# Mutating a minibinder against a DinB family protein

The target is a DinB family protein from Flavobacteriaceae, possibly a single domain of it. Its site combines histidine-rich helices with neighbouring loops.

Target sequence: MLKQATNQNLEYLEDILNQLNDDQFSRSLEILSKSTIGMHVRHILEFYTCLINAVKRNDVVDYDSRVRDTSLESSTLNCLNTIQNISEFLDGVNEDIDMKLRVNYALASNKEGDETITINTSLHRELQYNIEHAVHHLAIIKIGIRSLEDSFNLDENFGVAASTIRNKNACAQ

Starting binder, 64 residues: MSPREIFEEVYENRGGMSLAEIFLELFVDYGVDFHDVLELAEELSDNREDFKEVIEVLQDYILR

In silico complex, binder last:
């Protein structure tokens, strides 16, 4: 169930947010080329928020025009509150919703300008996209956390796709 | 093919591609799982700077 996979990623985020203080969360990390753990968490949360707002408003999903909230890079508490809002909405939603997605293409031509198209999608498909998107950021976040001098408790499957976990269990990668 | 076998083929045919460009190609073009790309990059990078460059390229791709 895609709600379970989303909730697992949100629980991973909550786990690190409860262990990091705001200074660690917003720290420029050399291993991440001066990026921060907070930048990656913000990216995950803004994408999920973009999706649920589109559902609430019966609107086109447009991640490029998503609302930006810089407090999500600096405040672990604001991130925890945002996670709670996402989780509560998803608990009550019917996943069987048709949706539209706006896609921006950059054309490699002599003409300047992006082209946008609107395609059919579904809440199921966008939840799957957000689950995959979050896993990629969690994998980078894991590297960032490991570079900190303090000891942190992370699940071994933090930042690992479910398909990869199943494959390792079956075939010993 | 395993992620390592895919890496070895792309590496043999790399021309002027950097290590970071090779690992991006594994993810984007060959569909190697992101975790496996990072794990292999950490294993196969000669030093911290090479691994950092791989991370930079991959995170820039996902942060768009």
């Amino acid at each position: 169930m895609l709600k379970q996979a989303t909730n697992q990623n949100l629980e991973y985020l909550e786990d690190i947010l409860n262990q990091l203080n705001d200074d660690q969360f917003s720290r420029s990390l050399e291993i991440l080329s001066k990026s921060t753990i907070g930048m990656h968490v913000r990216h995950i949360l803004e994408f999920y928020t973009c999706l649920i707002n589109a559902v609430k408003r019966n609107d086109v999903v447009d991640y490029d025009s998503r609302v930006r909230d810089t407090s999500l890079e600096s405040s672990t508490l604001n991130c925890l509150n945002t996670i709670q809002n996402i989780s509560e909405f998803l608990d009550g939603v019917n996943e069987d919703i048709d949706m539209k997605l706006r896609v921006n293409y950059a054309l490699a031509s002599n003409k300047e300008g992006d082209e946008t198209i609107t395609i059919n999608t579904s809440l199921h498909r966008e939840l799957q996209y957000n689950i995959e998107h979050a896993v990629h950021h969690l994998a980078i976040i894991k590297i960032g956390i490991r570079s900190l001098e303090d000891s942190f408790n992370l699940d071994e499957n933090f930042g690992v796709a479910a398909s990869t976990i199943r494959n390792k269990n079956a075939c010993a990668q | 093919m395993s992620p390592r076998e895919i890496f070895e083929e792309v590496y043999e045919n790399r021309g002027g591609m950097s290590l970071a460009e090779i690992f991006l190609e594994l993810f984007v073009d060959y569909g190697v799982d992101f975790h496996d790309v990072l794990e292999l990059a950490e294993e196969l990078s000669d030093n911290r700077e090479d691994f950092k460059e791989v991370i930079e390229v991959l995170q820039d791709y996902i942060l768009r």

All structures and binding outcomes here are computed, with no measurements behind them. Each candidate is compared with the parent sequence, meaning the best design so far. Mutations and numbered helices always belong to the binder.

## I55Y

Does I55Y raise, lower or preserve predicted binding?

Prediction: It lowers it sharply. On helix 4, I55 nestles against target I31, L32 and I143. With tyrosine, no reliable complex emerges, suggesting that this hydrophobic patch cannot accommodate a large, polar-tipped ring.

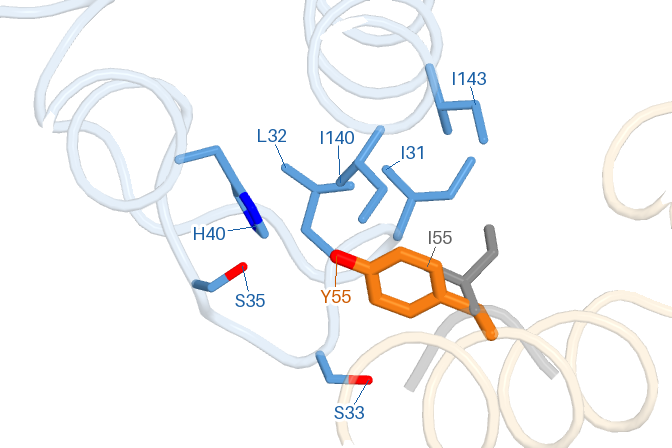
I55Y near target I31, L32 and I143, with the old side chain gray, the new one orange and target residues blue. Dashes in these pictures mark polar contacts in a single prediction; the text counts only contacts that most of the models share.

## H35D

How does the H35D candidate fare against the parent sequence?

Prediction: It fares better. On helix 3, histidine only rests against target V160. Aspartate keeps that contact and hydrogen-bonds to target T164 and the A161 backbone, while binder D33 gains contacts with target A161 and S163. A short hydrogen-bond acceptor seems to suit this edge. H35D is carried forward.

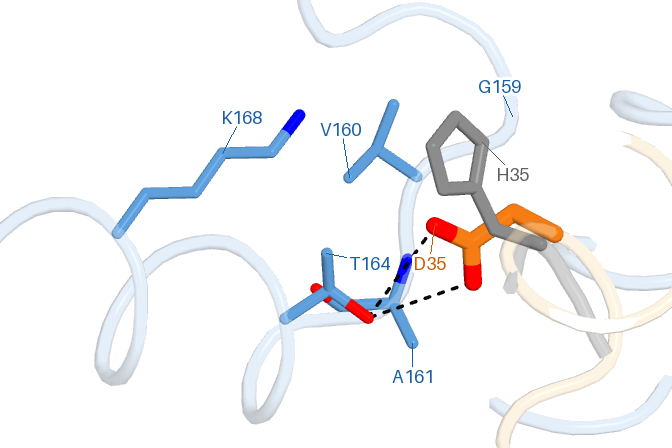
H35D beside target V160, A161 and T164.

## L63K and R64L

Is the candidate with L63K and R64L predicted to be a poorer binder?

Prediction: Yes, far poorer. At the end of helix 4, L63 lies against target H40, H43 and H137, whereas lysine only grazes H43. Both positions lose backbone hydrogen bonds to H43. Losing the leucine's packing is a plausible cause, though neither mutation is tested alone.

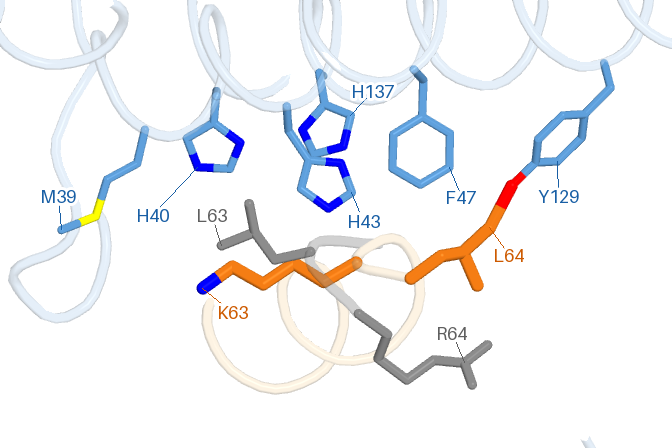
L63K and R64L near target H40, H43, Y129 and H137.

## R48E and F51H

Do R48E and F51H raise, lower or preserve predicted binding?

Prediction: They roughly preserve it, and the parent sequence stays. On helix 4, position 48 loses its contact with target I31, which position 51 only brushes with either ring. Both appear peripheral.

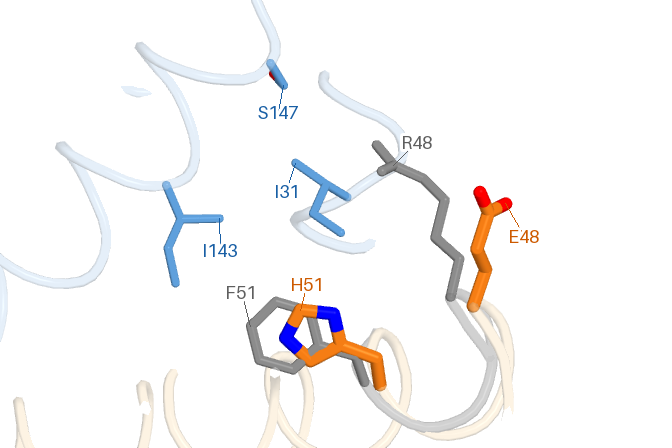
R48E and F51H near target I31 and I143.

## F34L

How does the F34L candidate fare?

Prediction: It fares about equally and is not kept. On helix 3, F34 covers target H136, A139 and I140. Leucine retains H136 and A139, while nearby polar contacts rearrange. An aromatic ring seems unnecessary here.

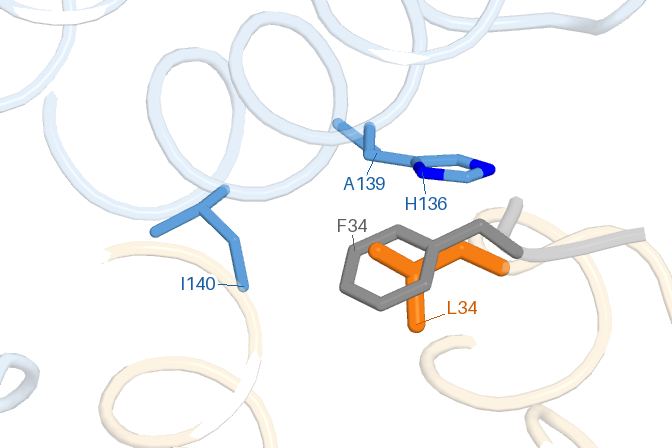
F34L beside target H136, A139 and I140.

## F27L, D33I, Q59R and I62E

Is the candidate with F27L, D33I, Q59R and I62E predicted to be a poorer binder?

Prediction: Yes, far poorer, with no dependable placement on the target. In the parent sequence, F27 and I62 touch target H136, D33 hydrogen-bonds to target S163 and T164, and Q59 to target S35, H40 and the L32 backbone. The mutations disturb both packing and polar groups, so blame cannot be assigned.

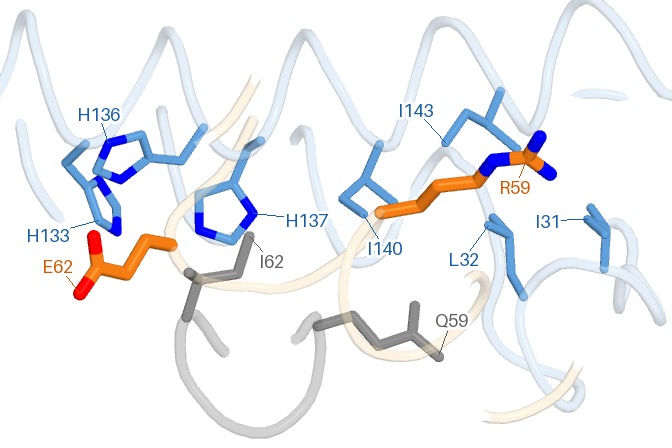
Q59R and I62E laid onto the earlier design's pose, near target L32, H136, H137 and I140.

## Q59F

Does Q59F raise, lower or preserve predicted binding?

Prediction: It lowers it greatly, leaving the binding mode uncertain. From helix 4, the glutamine amide links target S35, H40 and the L32 backbone. Phenylalanine cannot make those hydrogen bonds and probably crowds their partners.

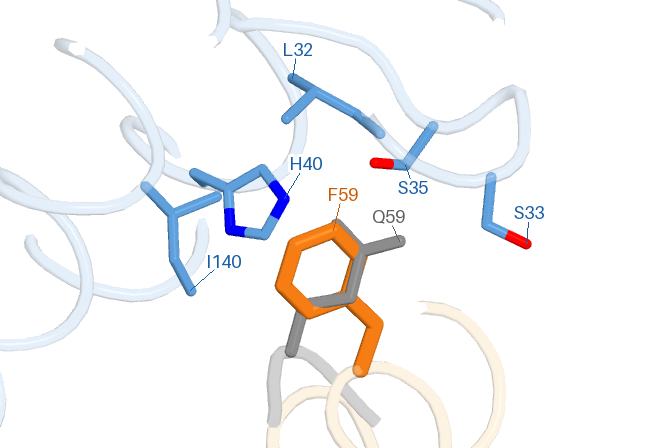
Q59F near target L32, S35 and H40.

## I62H and R64L

How does the candidate with I62H and R64L fare?

Prediction: It fares far worse, without a credible docked arrangement. On helix 4, I62 had leaned on target H136 and H137, while the terminal R64 backbone bonded to target H43. A polar ring may fit position 62 poorly, but R64L could also contribute.

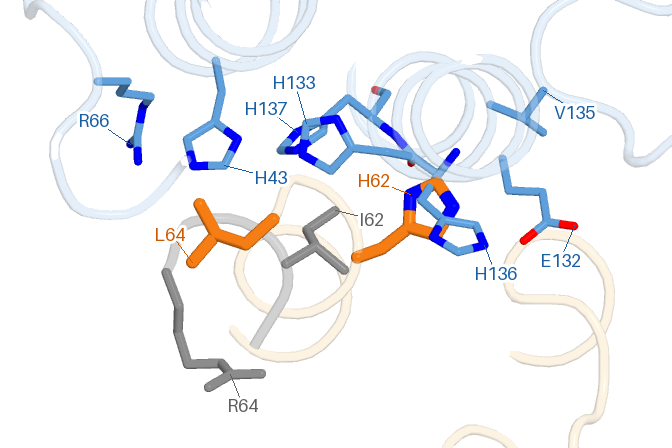
I62H and R64L laid onto the earlier design's pose, near target H43, H136 and H137.

## L63F

Is the L63F candidate predicted to be a poorer binder?

Prediction: No, it is a better one. Phenylalanine keeps leucine's contacts with target H40, H43 and H137 and also reaches M39. Its broad, flat ring probably covers this histidine cluster more fully. L63F joins the parent sequence.

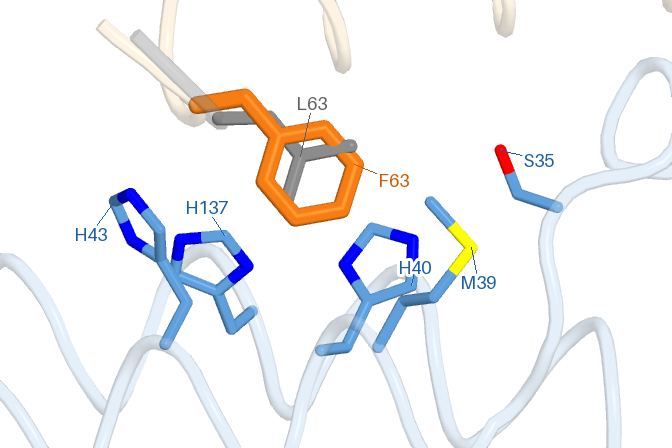
L63F among target M39, H40, H43 and H137.

## F34S

Does F34S raise, lower or preserve predicted binding?

Prediction: It lowers it. Serine hydrogen-bonds to target H136 but gives up the packing on H136, A139 and I140, and binder D33 loses its bonds to target S163 and T164. Since leucine is tolerated, nonpolar bulk seems to be what matters.

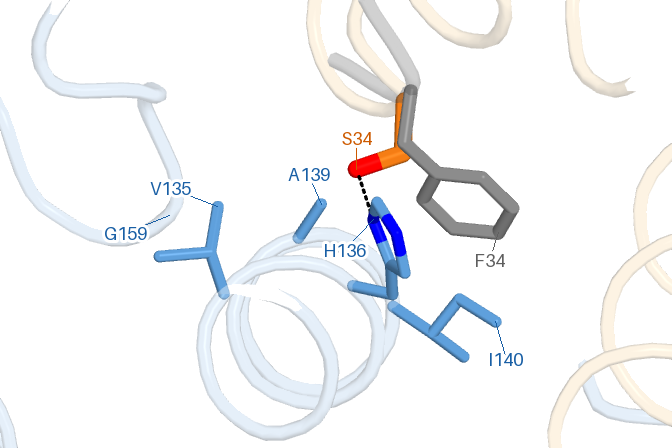
F34S beside target H136, A139 and I140.

## D36E and E56K

How does the candidate with D36E and E56K fare?

Prediction: It fares better, and both mutations are kept. On helix 3, the longer E36 settles against target T164, which aspartate only skimmed. On helix 4, position 56 touches target S33 as before. Binder E49 also no longer sits close to target E30, which may ease repulsion. The mutations' separate contributions are unknown.

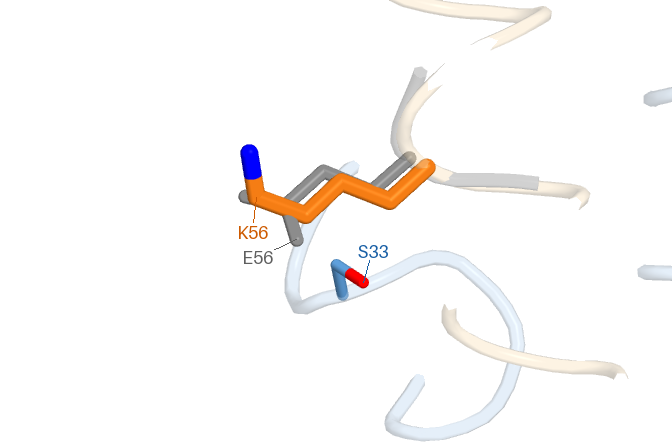
E56K beside target S33.

## F27L and I55L

Is the candidate with F27L and I55L predicted to be a poorer binder?

Prediction: Yes, far poorer. On helix 2, L27 loses the contact that phenylalanine makes with target H136. L55 still meets target I31, L32 and I143 and adds I140. That points toward F27L, but leucine's different branching could also fit badly at 55.

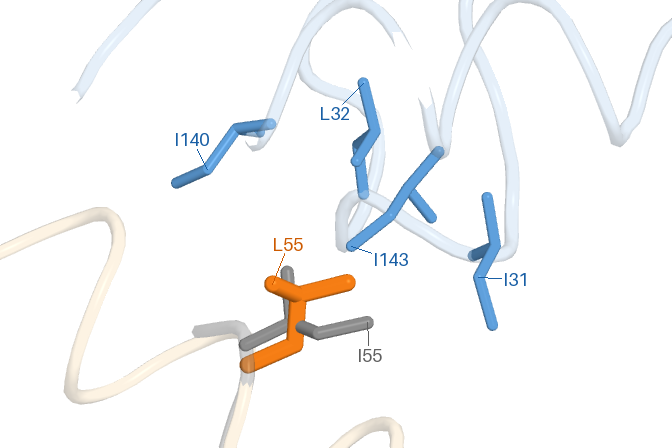
I55L among target I31, L32, I140 and I143.

## D33E, F34M, K52I and I62L

Do D33E, F34M, K52I and I62L raise, lower or preserve predicted binding?

Prediction: Together they raise it, and all are kept. In the loop, E33 still touches target A161 but drops the hydrogen bonds to S163 and T164. On helix 4, I52 trades a salt bridge with target E30 for packing on E30 and S33, retaining I31. M34 and L62 preserve their predecessors' packing, though L62 loses a backbone bond to target H137. Improved nonpolar fit may outweigh the lost polar contacts, but no single mutation can be credited.

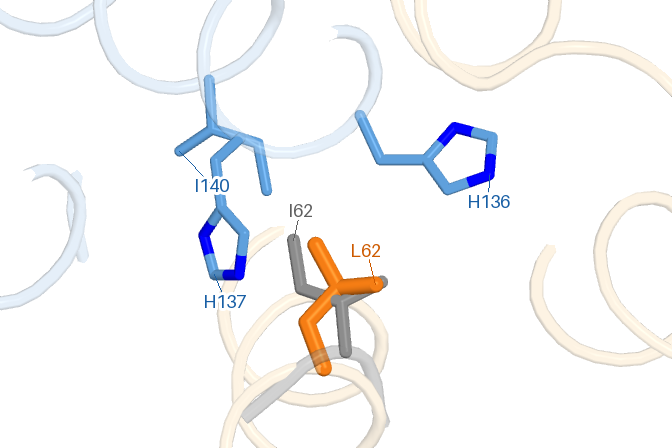
I62L beside target H136, H137 and I140.

## K56Q

How does the K56Q candidate fare?

Prediction: It fares about equally, so lysine stays. Glutamine rests against target S33 just as lysine does, suggesting that a positive charge is unnecessary here.

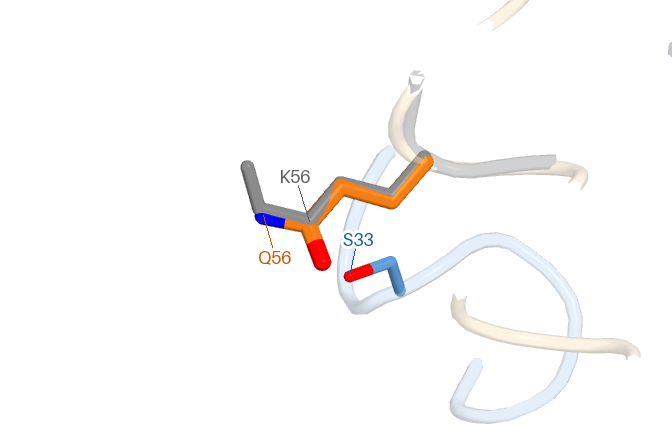
K56Q beside target S33.

## R64H

Is the R64H candidate predicted to be a poorer binder?

Prediction: No, it is about equivalent, and arginine stays. In this parent sequence R64 only grazes target H43, and histidine finds no lasting partner. The terminal side chain appears to contribute little.

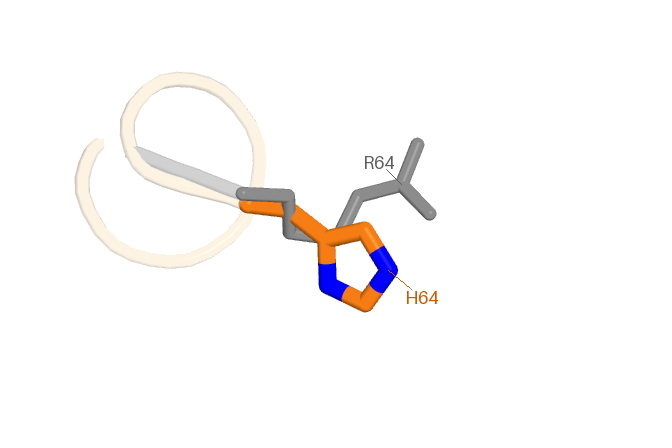
R64H, with no target residue close enough to be drawn.

## D35T

Does D35T raise, lower or preserve predicted binding?

Prediction: It roughly preserves it, and aspartate stays. Threonine still touches target V160 and hydrogen-bonds to the G159 backbone in place of T164, which binder E33 picks up. Small size and hydrogen bonding may matter more here than charge.

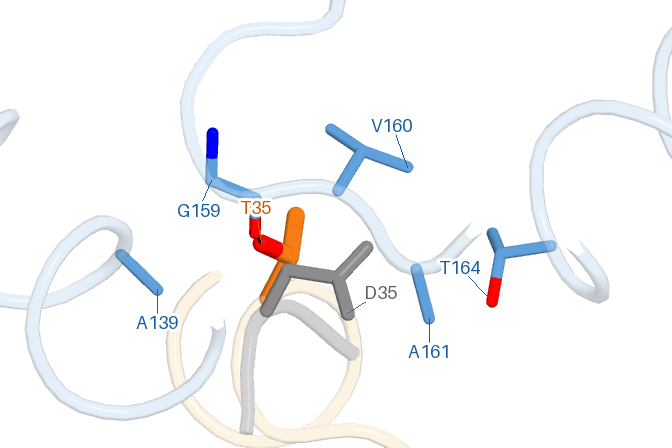
D35T near target G159, V160 and T164.

## What the target wants

The best design carries D33E, F34M, H35D, D36E, K52I, E56K, I62L and L63F. It is predicted to bind far better than the start, with a confidently modelled interface.

Final binder: MSPREIFEEVYENRGGMSLAEIFLELFVDYGVEMDEVLELAEELSDNREDFIEVIKVLQDYLFR

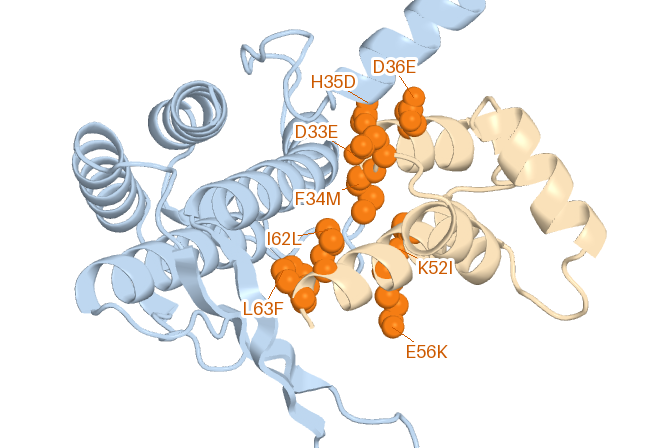
The final complex, with the target pale blue, the binder pale orange and side chains that differ from the start as orange spheres.

The predictions favor a hydrophobic centre. Binder position 34 suits phenylalanine, leucine or methionine against target H136 and A139, alongside binder L38, which is never varied. Binder I55 fits target L32 and I143, with I52 nearby on target I31. The target's histidines are best covered by phenylalanine at binder position 63, isoleucine or leucine at 62, and probably phenylalanine at 27.

Among polar contacts, the predictions favor binder Q59 for target S35, H40 and the L32 backbone, and aspartate or threonine at binder position 35, beside target V160. Binder positions 48, 51, 56 and 64 tolerate some change.

They argue against tyrosine at 55, phenylalanine at 59 and serine at 34. Less certainly, because these come only in combinations, they also disfavor leucine at 27 and charged or polar side chains at 62 and 63.